# A nanobody against a Haloarchaeobius DUF952 protein

How can a binder grip a surface made mostly of loops, where acidic side chains lie among histidines and nonpolar patches? It must cover the nonpolar parts while giving polar groups partners to replace the water it displaces. The DUF952 domain-containing protein from Haloarchaeobius poses this problem, here to a nanobody of 122 residues. All structures and binding effects below are computed predictions, not measurements.

Target, possibly one domain of the protein: MGLILHIVPESDWDDDADEYRPPSLDEEGFIHCSKPEQVEDVANHPANDFPDDSLLVCIDESKVDADIEYEDGFPHIYGPLNTDAVASVVEFPITDEGEFGLPISVAMVEADVIKNSGT

Starting nanobody: QVQLQESGGGLVQAGGSLRLSCAASGNILSINGNGWYRQAPGKERELVAGITSSGRTNYADSVKGRFTISRDNAKNTVYLQMNSLKPEDTAVYYCAVFKKIGGGPYDYYGYWGQGTQVTVSS

Modelled complex:
Amino acid sequence: MGLILHIVPESDWDDDADEYRPPSLDEEGFIHCSKPEQVEDVANHPANDFPDDSLLVCIDESKVDADIEYEDGFPHIYGPLNTDAVASVVEFPITDEGEFGLPISVAMVEADVIKNSGT
Amino acid sequence: QVQLQESGGGLVQAGGSLRLSCAASGNILSINGNGWYRQAPGKERELVAGITSSGRTNYADSVKGRFTISRDNAKNTVYLQMNSLKPEDTAVYYCAVFKKIGGGPYDYYGYWGQGTQVTVSS
């Protein structure tokens, strides 16, 4: 059990909500997530056109109420995300050339999540 | 279906330049991105350069500053300008076109060209 990440446009994230329900939950039945080692390749893939103001929602997997299933190594949350499972929300840094980079703050959040989940 | 026609490969001396072209035809509406990949003998295929529908680019670290991906939407053609070529750039280069098949970040399908050989001699 560890940290999983969700990429979201800033305008689609509500800090005050008790749960998060992106369109994919209704359209596909789950929320798309990535492990920290996957997220740069996902964000930078030529098929994907994430906005420059995208956020990383850092989720403590052990605190998610809905079922999580991995498909091809990618975590899927099969239900709304209870926001008390969110450890942090950080900006997803982007270079002037348009490349996303995983911020060092995510490594710090990951260490805290692992420590608190029964290290 | 999407059909891809690659051109521009060949033999070049180290330090030289080549320009690869990839013309797309067929069902080309709703293309969500383009890429150039390469595969050297005994290695896995790797992304060299990608360009999104909005024009955002991404490059492998090994080619940054030397290679440039560009797209001419009027011609449905994507290019890879390869400058300051090194022997380690020797590979078969593949053009790829991506279409989204769902809302998720890995819900896409790739169409691939046949490949064009680039050989950089020392």

Numbering is sequential along each chain and follows no antibody scheme. Each trial makes a substitution in the baseline, the best design so far, and is compared with it.

## The tyrosines of CDR3

Trial 1, p.Tyr106Phe in the binder's CDR3 loop, leaves predicted affinity essentially unchanged. Tyrosine packs against target His32 and Phe74, while phenylalanine, which lacks the hydroxyl, rests against Val42 and Phe74. The exchange of packing partners appears roughly even, and the baseline keeps Tyr106.

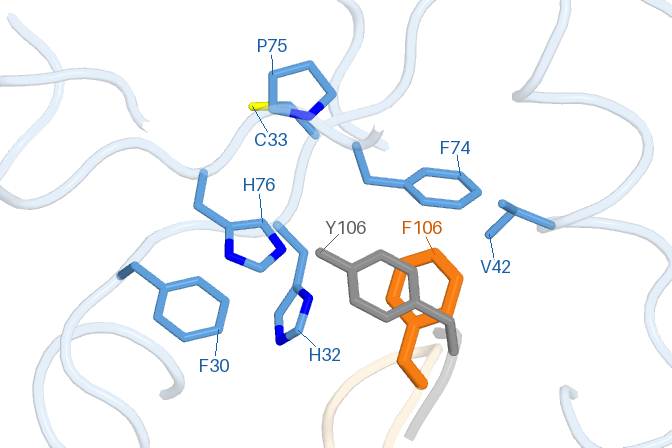
Substitution p.Tyr106Phe near target His32, Val42 and Phe74, with the old side chain gray, the new one orange and target residues blue. Dashes in these pictures mark polar contacts in a single prediction; some don't hold up in repeat predictions, and the text doesn't count them.

Trial 2, p.Tyr108Thr, also in CDR3, is predicted to weaken binding greatly. Tyrosine hydrogen-bonds to target His45 and lies against His45 and Ala47, whereas the variant cannot be placed reliably on the target. Threonine has a hydroxyl too, but probably lacks the reach and flat surface to do either job. Tyr108 stays.

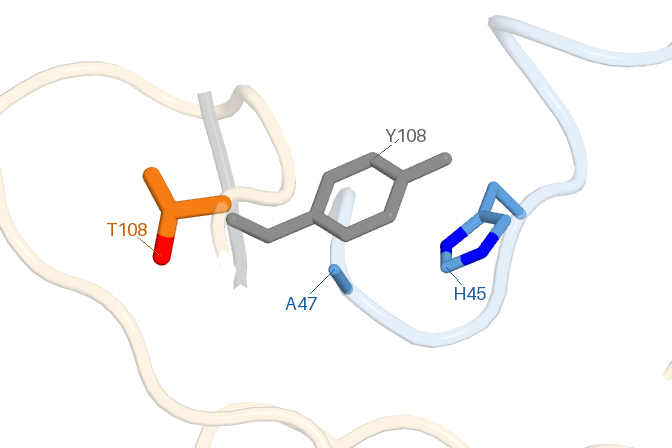
Substitution p.Tyr108Thr, laid onto the earlier design's pose, with target His45 and Ala47.

## Near target Asn48 and His32

With p.Thr52Asn in CDR2, trial 3, predicted affinity increases. Threonine packs against target Pro46 and Asp49 and hydrogen-bonds to Asp49. Asparagine keeps the Pro46 contact and that bond, and its longer reach plausibly explains a new hydrogen bond to the backbone of target Asn48.

The surroundings adjust as well. Binder Lys64 gains a salt bridge to target Glu97, and binder Tyr106 a hydrogen bond to target Ser34. Meanwhile, binder Ser54 loses its backbone bond to target Asp49, and binder Arg56 loses its salt bridge to Asp49 and its bond to the target's Gly98 backbone. The gain may therefore reflect more than the added bond. Asn52 enters the baseline.

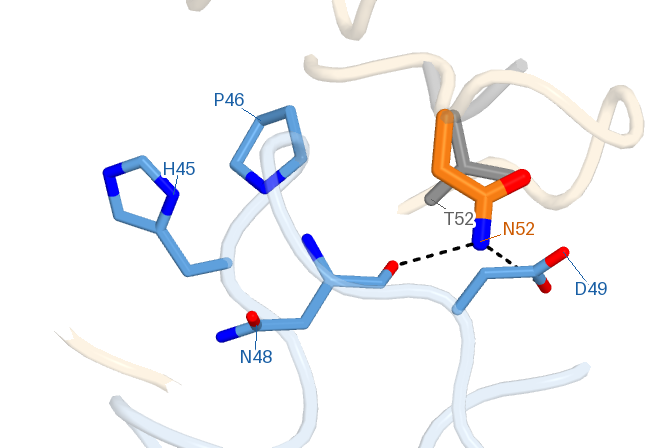
Substitution p.Thr52Asn with target Pro46, Asn48 and Asp49.

Trial 4, p.Pro105Glu in CDR3, brings a predicted loss. Both residues pack against target His32, Val42 and Phe50 and bond through their backbone to Asn48, although binder Lys100 loses its packing on target Ala47. Such similar contacts explain little. Glutamate may pay a price for placing charge against nonpolar groups, or the loop may miss proline's rigidity. Pro105 is retained.

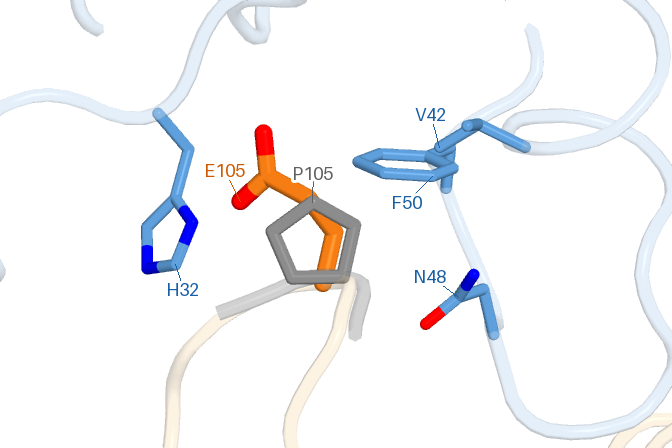
Substitution p.Pro105Glu with target His32, Val42, Asn48 and Phe50.

For trial 5, p.Tyr106Trp, predicted affinity is lower. In the present baseline, tyrosine touches target His32, Val42 and Phe74 and hydrogen-bonds to Ser34 and the Cys33 backbone. Tryptophan keeps only the Val42 and Phe74 contacts. Binder Pro105 also loses its packing on target Phe50, and binder Lys100 on target Ala47. Since phenylalanine was tolerated without a hydroxyl, the likelier cause is a bulky ring disturbing the loop. The baseline is unchanged.

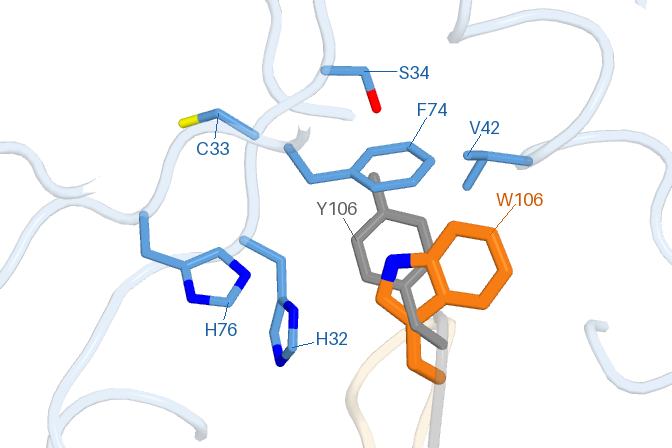
Substitution p.Tyr106Trp with target His32, Cys33, Ser34, Val42 and Phe74.

## Around target Pro46

Trial 6, p.Gly50Gln in CDR2, produces a large predicted loss. Glycine only grazes target Pro46, and the glutamine variant has no dependable modelled pose. A residue with so little contact may matter for the space it leaves, which a side chain would fill. Gly50 remains.

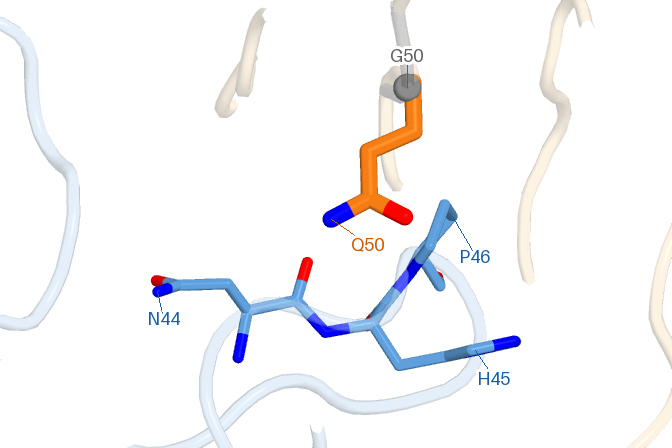
Substitution p.Gly50Gln, laid onto the earlier design's pose, with target Asn44, His45 and Pro46.

In trial 7, p.Phe98Ile in CDR3, predicted affinity decreases sharply. Phenylalanine lies across target His45, Pro46 and Ala47, while the isoleucine variant's placement is uncertain. Both are hydrophobic, so shape probably matters: an aromatic face suits histidine and proline rings in a way that a branched chain does not. Phe98 is kept.

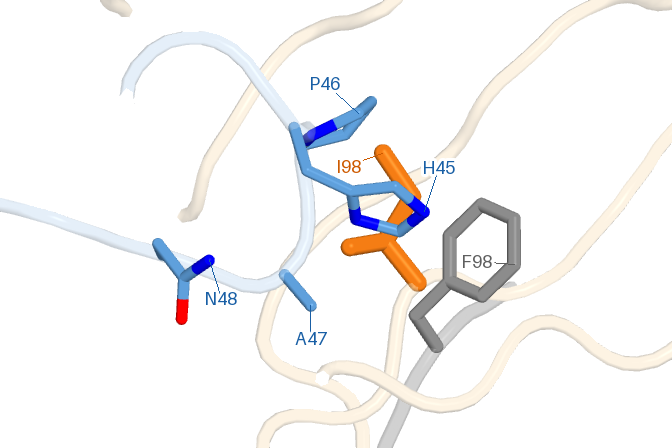
Substitution p.Phe98Ile, laid onto the earlier design's pose, with target His45, Pro46 and Ala47.

Trial 8, p.Asn52Leu in CDR2, is predicted to weaken binding severely. Asparagine touches target Pro46 and hydrogen-bonds to Asp49 and the Asn48 backbone, but no convincing complex emerges with leucine. Leucine is similar in size yet has no polar side-chain group. As threonine also bonded to Asp49, the position appears to need a hydrogen-bond donor. Asn52 stays.

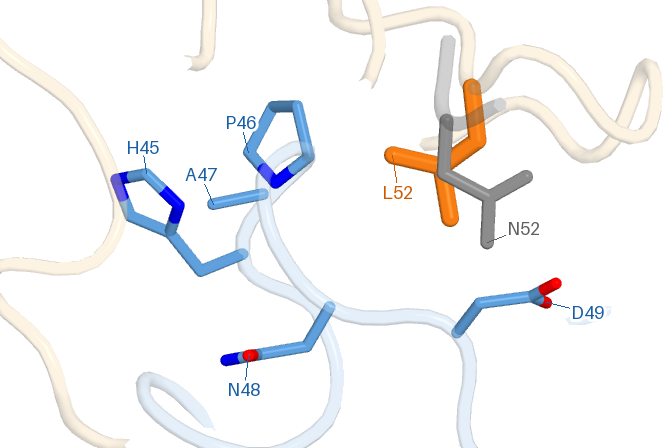
Substitution p.Asn52Leu, laid onto the earlier design's pose, with target Pro46, Asn48 and Asp49.

## Across CDR2 and CDR3

Predicted affinity decreases in trial 9, p.Gly104Asp in CDR3. Glycine's backbone hydrogen-bonds to target Glu28. Aspartate instead packs against Glu28 and His32 and bonds to His32, but brings its negative charge close to that of Glu28. Binder Lys100 loses its bond to target Asn48, and binder Pro105 its packing on target His32 and Val42. Repulsion and a displaced loop probably outweigh the new bond, and Gly104 remains.

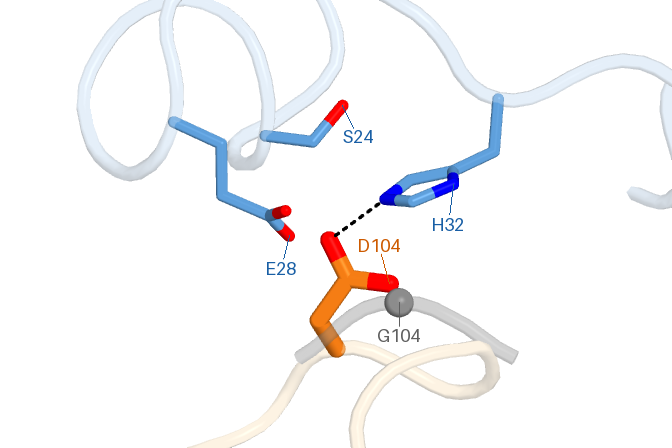
Substitution p.Gly104Asp with target Ser24, Glu28 and His32.

After p.Ile51Trp in CDR2, trial 10, predicted affinity is far lower. Either side chain makes only marginal contact with target Pro46, so direct contacts do not explain the result. However, binder Asn52 loses its bond to target Asp49, and binder Lys100 its packing on target Ala47. The large ring may disturb the nanobody's own packing and shift its loops. Ile51 is retained.

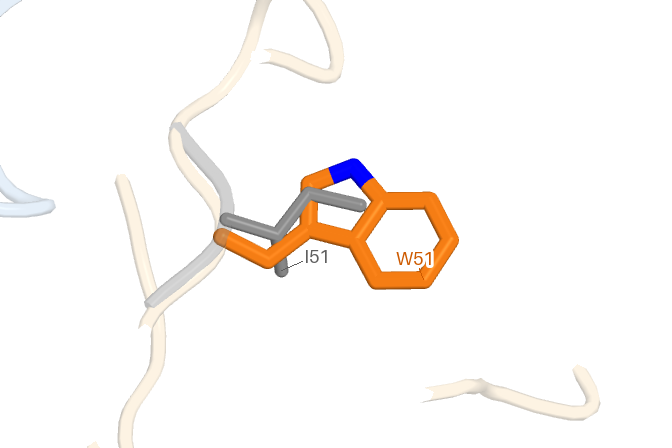
Substitution p.Ile51Trp, with no target residue close enough to be drawn.

Trial 11, p.Gly103Pro in CDR3, is predicted to strengthen binding. Glycine scarcely reaches target Glu28, whereas proline packs against Ser24, Glu27 and Glu28 on a helical part of the target. Its ring adds uncharged surface beside these acids and may also hold the loop in a suitable shape. The baseline now carries p.Thr52Asn/p.Gly103Pro.

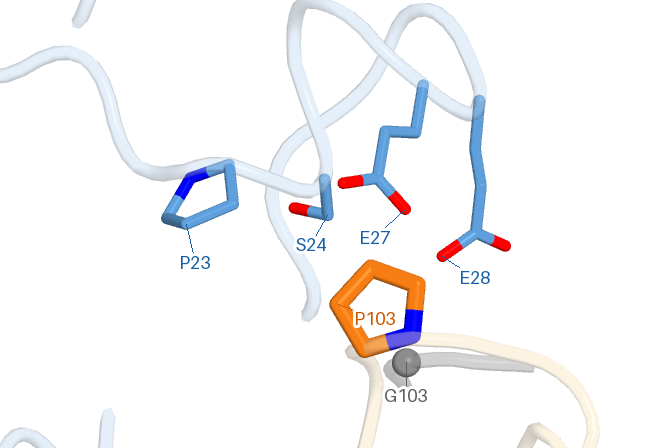
Substitution p.Gly103Pro with target Ser24, Glu27 and Glu28.

Trial 12, p.Phe98Val in CDR3, gives a large predicted loss. The phenylalanine ring that covers target His45, Pro46 and Ala47 is removed, and the variant finds no reliable pose. Valine, like isoleucine, branches close to the backbone, which supports the inference that a broad, flat side chain is needed. Phe98 stays.

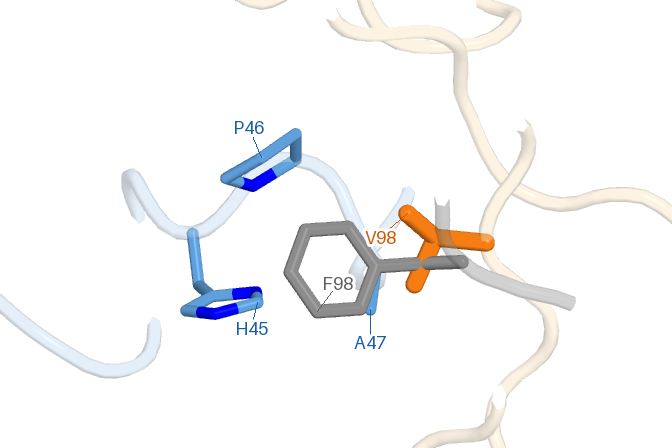
Substitution p.Phe98Val with target His45, Pro46 and Ala47.

With trial 13, p.Gly50Leu in CDR2, predicted affinity decreases steeply. Glycine's light touch on target Pro46 gives way to a complex that cannot be modelled with confidence. Polar glutamine and nonpolar leucine fare alike, pointing to lack of room more than to polarity. The baseline keeps Gly50.

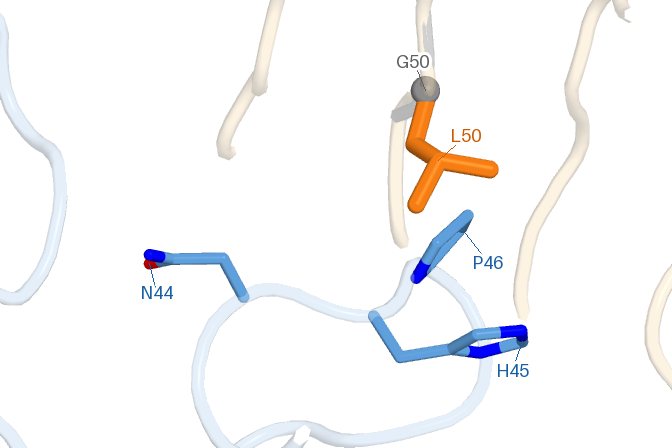
Substitution p.Gly50Leu, laid onto the earlier design's pose, with target Asn44, His45 and Pro46.

Trial 14, p.Tyr106Glu in CDR3, yields a predicted gain. Tyrosine in this baseline packs against target His32, Val42 and Phe74. Glutamate gives up Val42, keeps the other contacts and hydrogen-bonds to target His32 and His76. Elsewhere, binder Arg56 gains packing on target Gly98, while binder Lys64 loses its salt bridge to target Glu97. A carboxylate accepts hydrogen bonds well, and the histidines seem to favor it over any of the rings tried. Glu106 joins the baseline.

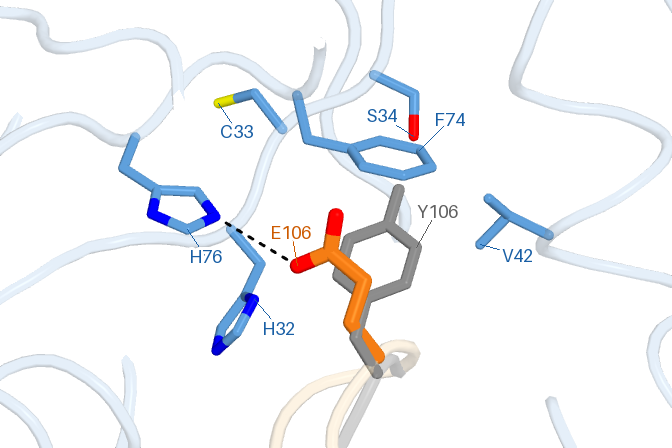
Substitution p.Tyr106Glu with target His32, Val42, Phe74 and His76.

In trial 15, p.Gly104Ile in CDR3, predicted affinity is much lower. Glycine now just brushes target Glu28, His32 and Asn48. Isoleucine packs against target Phe30 and His32, but binder Pro103 loses contact with target Ser24. Because uncharged isoleucine also does poorly, repulsion is unlikely to be the whole problem at this position. The loop may need glycine's small size or backbone freedom, and Gly104 is kept.

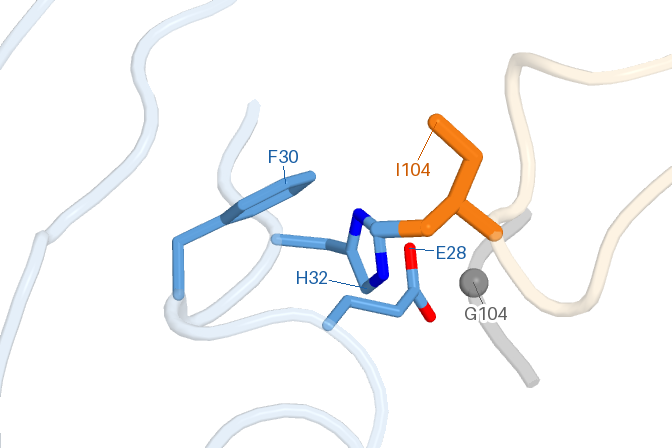
Substitution p.Gly104Ile with target Glu28, Phe30 and His32.

## What the target favors

The best design carries p.Thr52Asn/p.Gly103Pro/p.Tyr106Glu. Its predicted affinity is far higher than that of the starting nanobody, and its interface is modelled with confidence.

Final nanobody: QVQLQESGGGLVQAGGSLRLSCAASGNILSINGNGWYRQAPGKERELVAGINSSGRTNYADSVKGRFTISRDNAKNTVYLQMNSLKPEDTAVYYCAVFKKIGPGPEDYYGYWGQGTQVTVSS

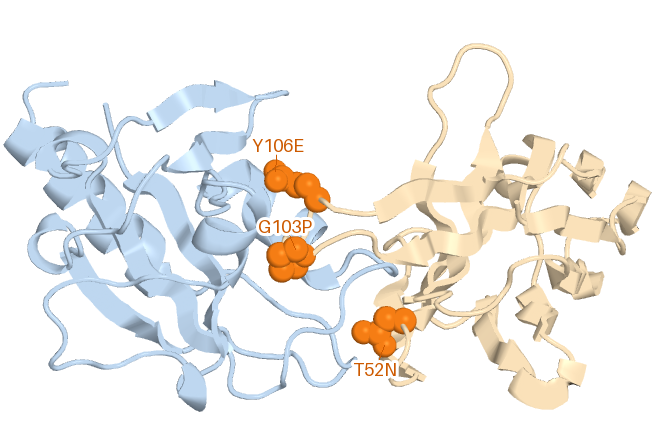
The final complex, with the target pale blue, the binder pale orange and the side chains that differ from the start as orange spheres.

The predictions favor aromatic side chains at binder positions 98 and 108, covering the target loop from His45 to Ala47. Beside them, position 52 does best with asparagine, which bonds to target Asp49 and the Asn48 backbone. In CDR3, they favor Pro103 against the target's acidic helix, Pro105 against target Val42 and Phe50, and Glu106 bonding to target His32 and His76. Binder Ser53, Ser54, Arg56, Asn58, Tyr59, Lys64 and Lys100 add further modelled contacts, though no trial tests them.

The predictions argue against replacing binder Gly50 or Gly104, putting tryptophan at 51 or 106, removing the polar group at 52, or using short branched side chains at 98 and 108. Negative charge is favored where the target's histidines can bond to it from position 106, but is best avoided at 104, beside target Glu28, and at 105, against the nonpolar patch.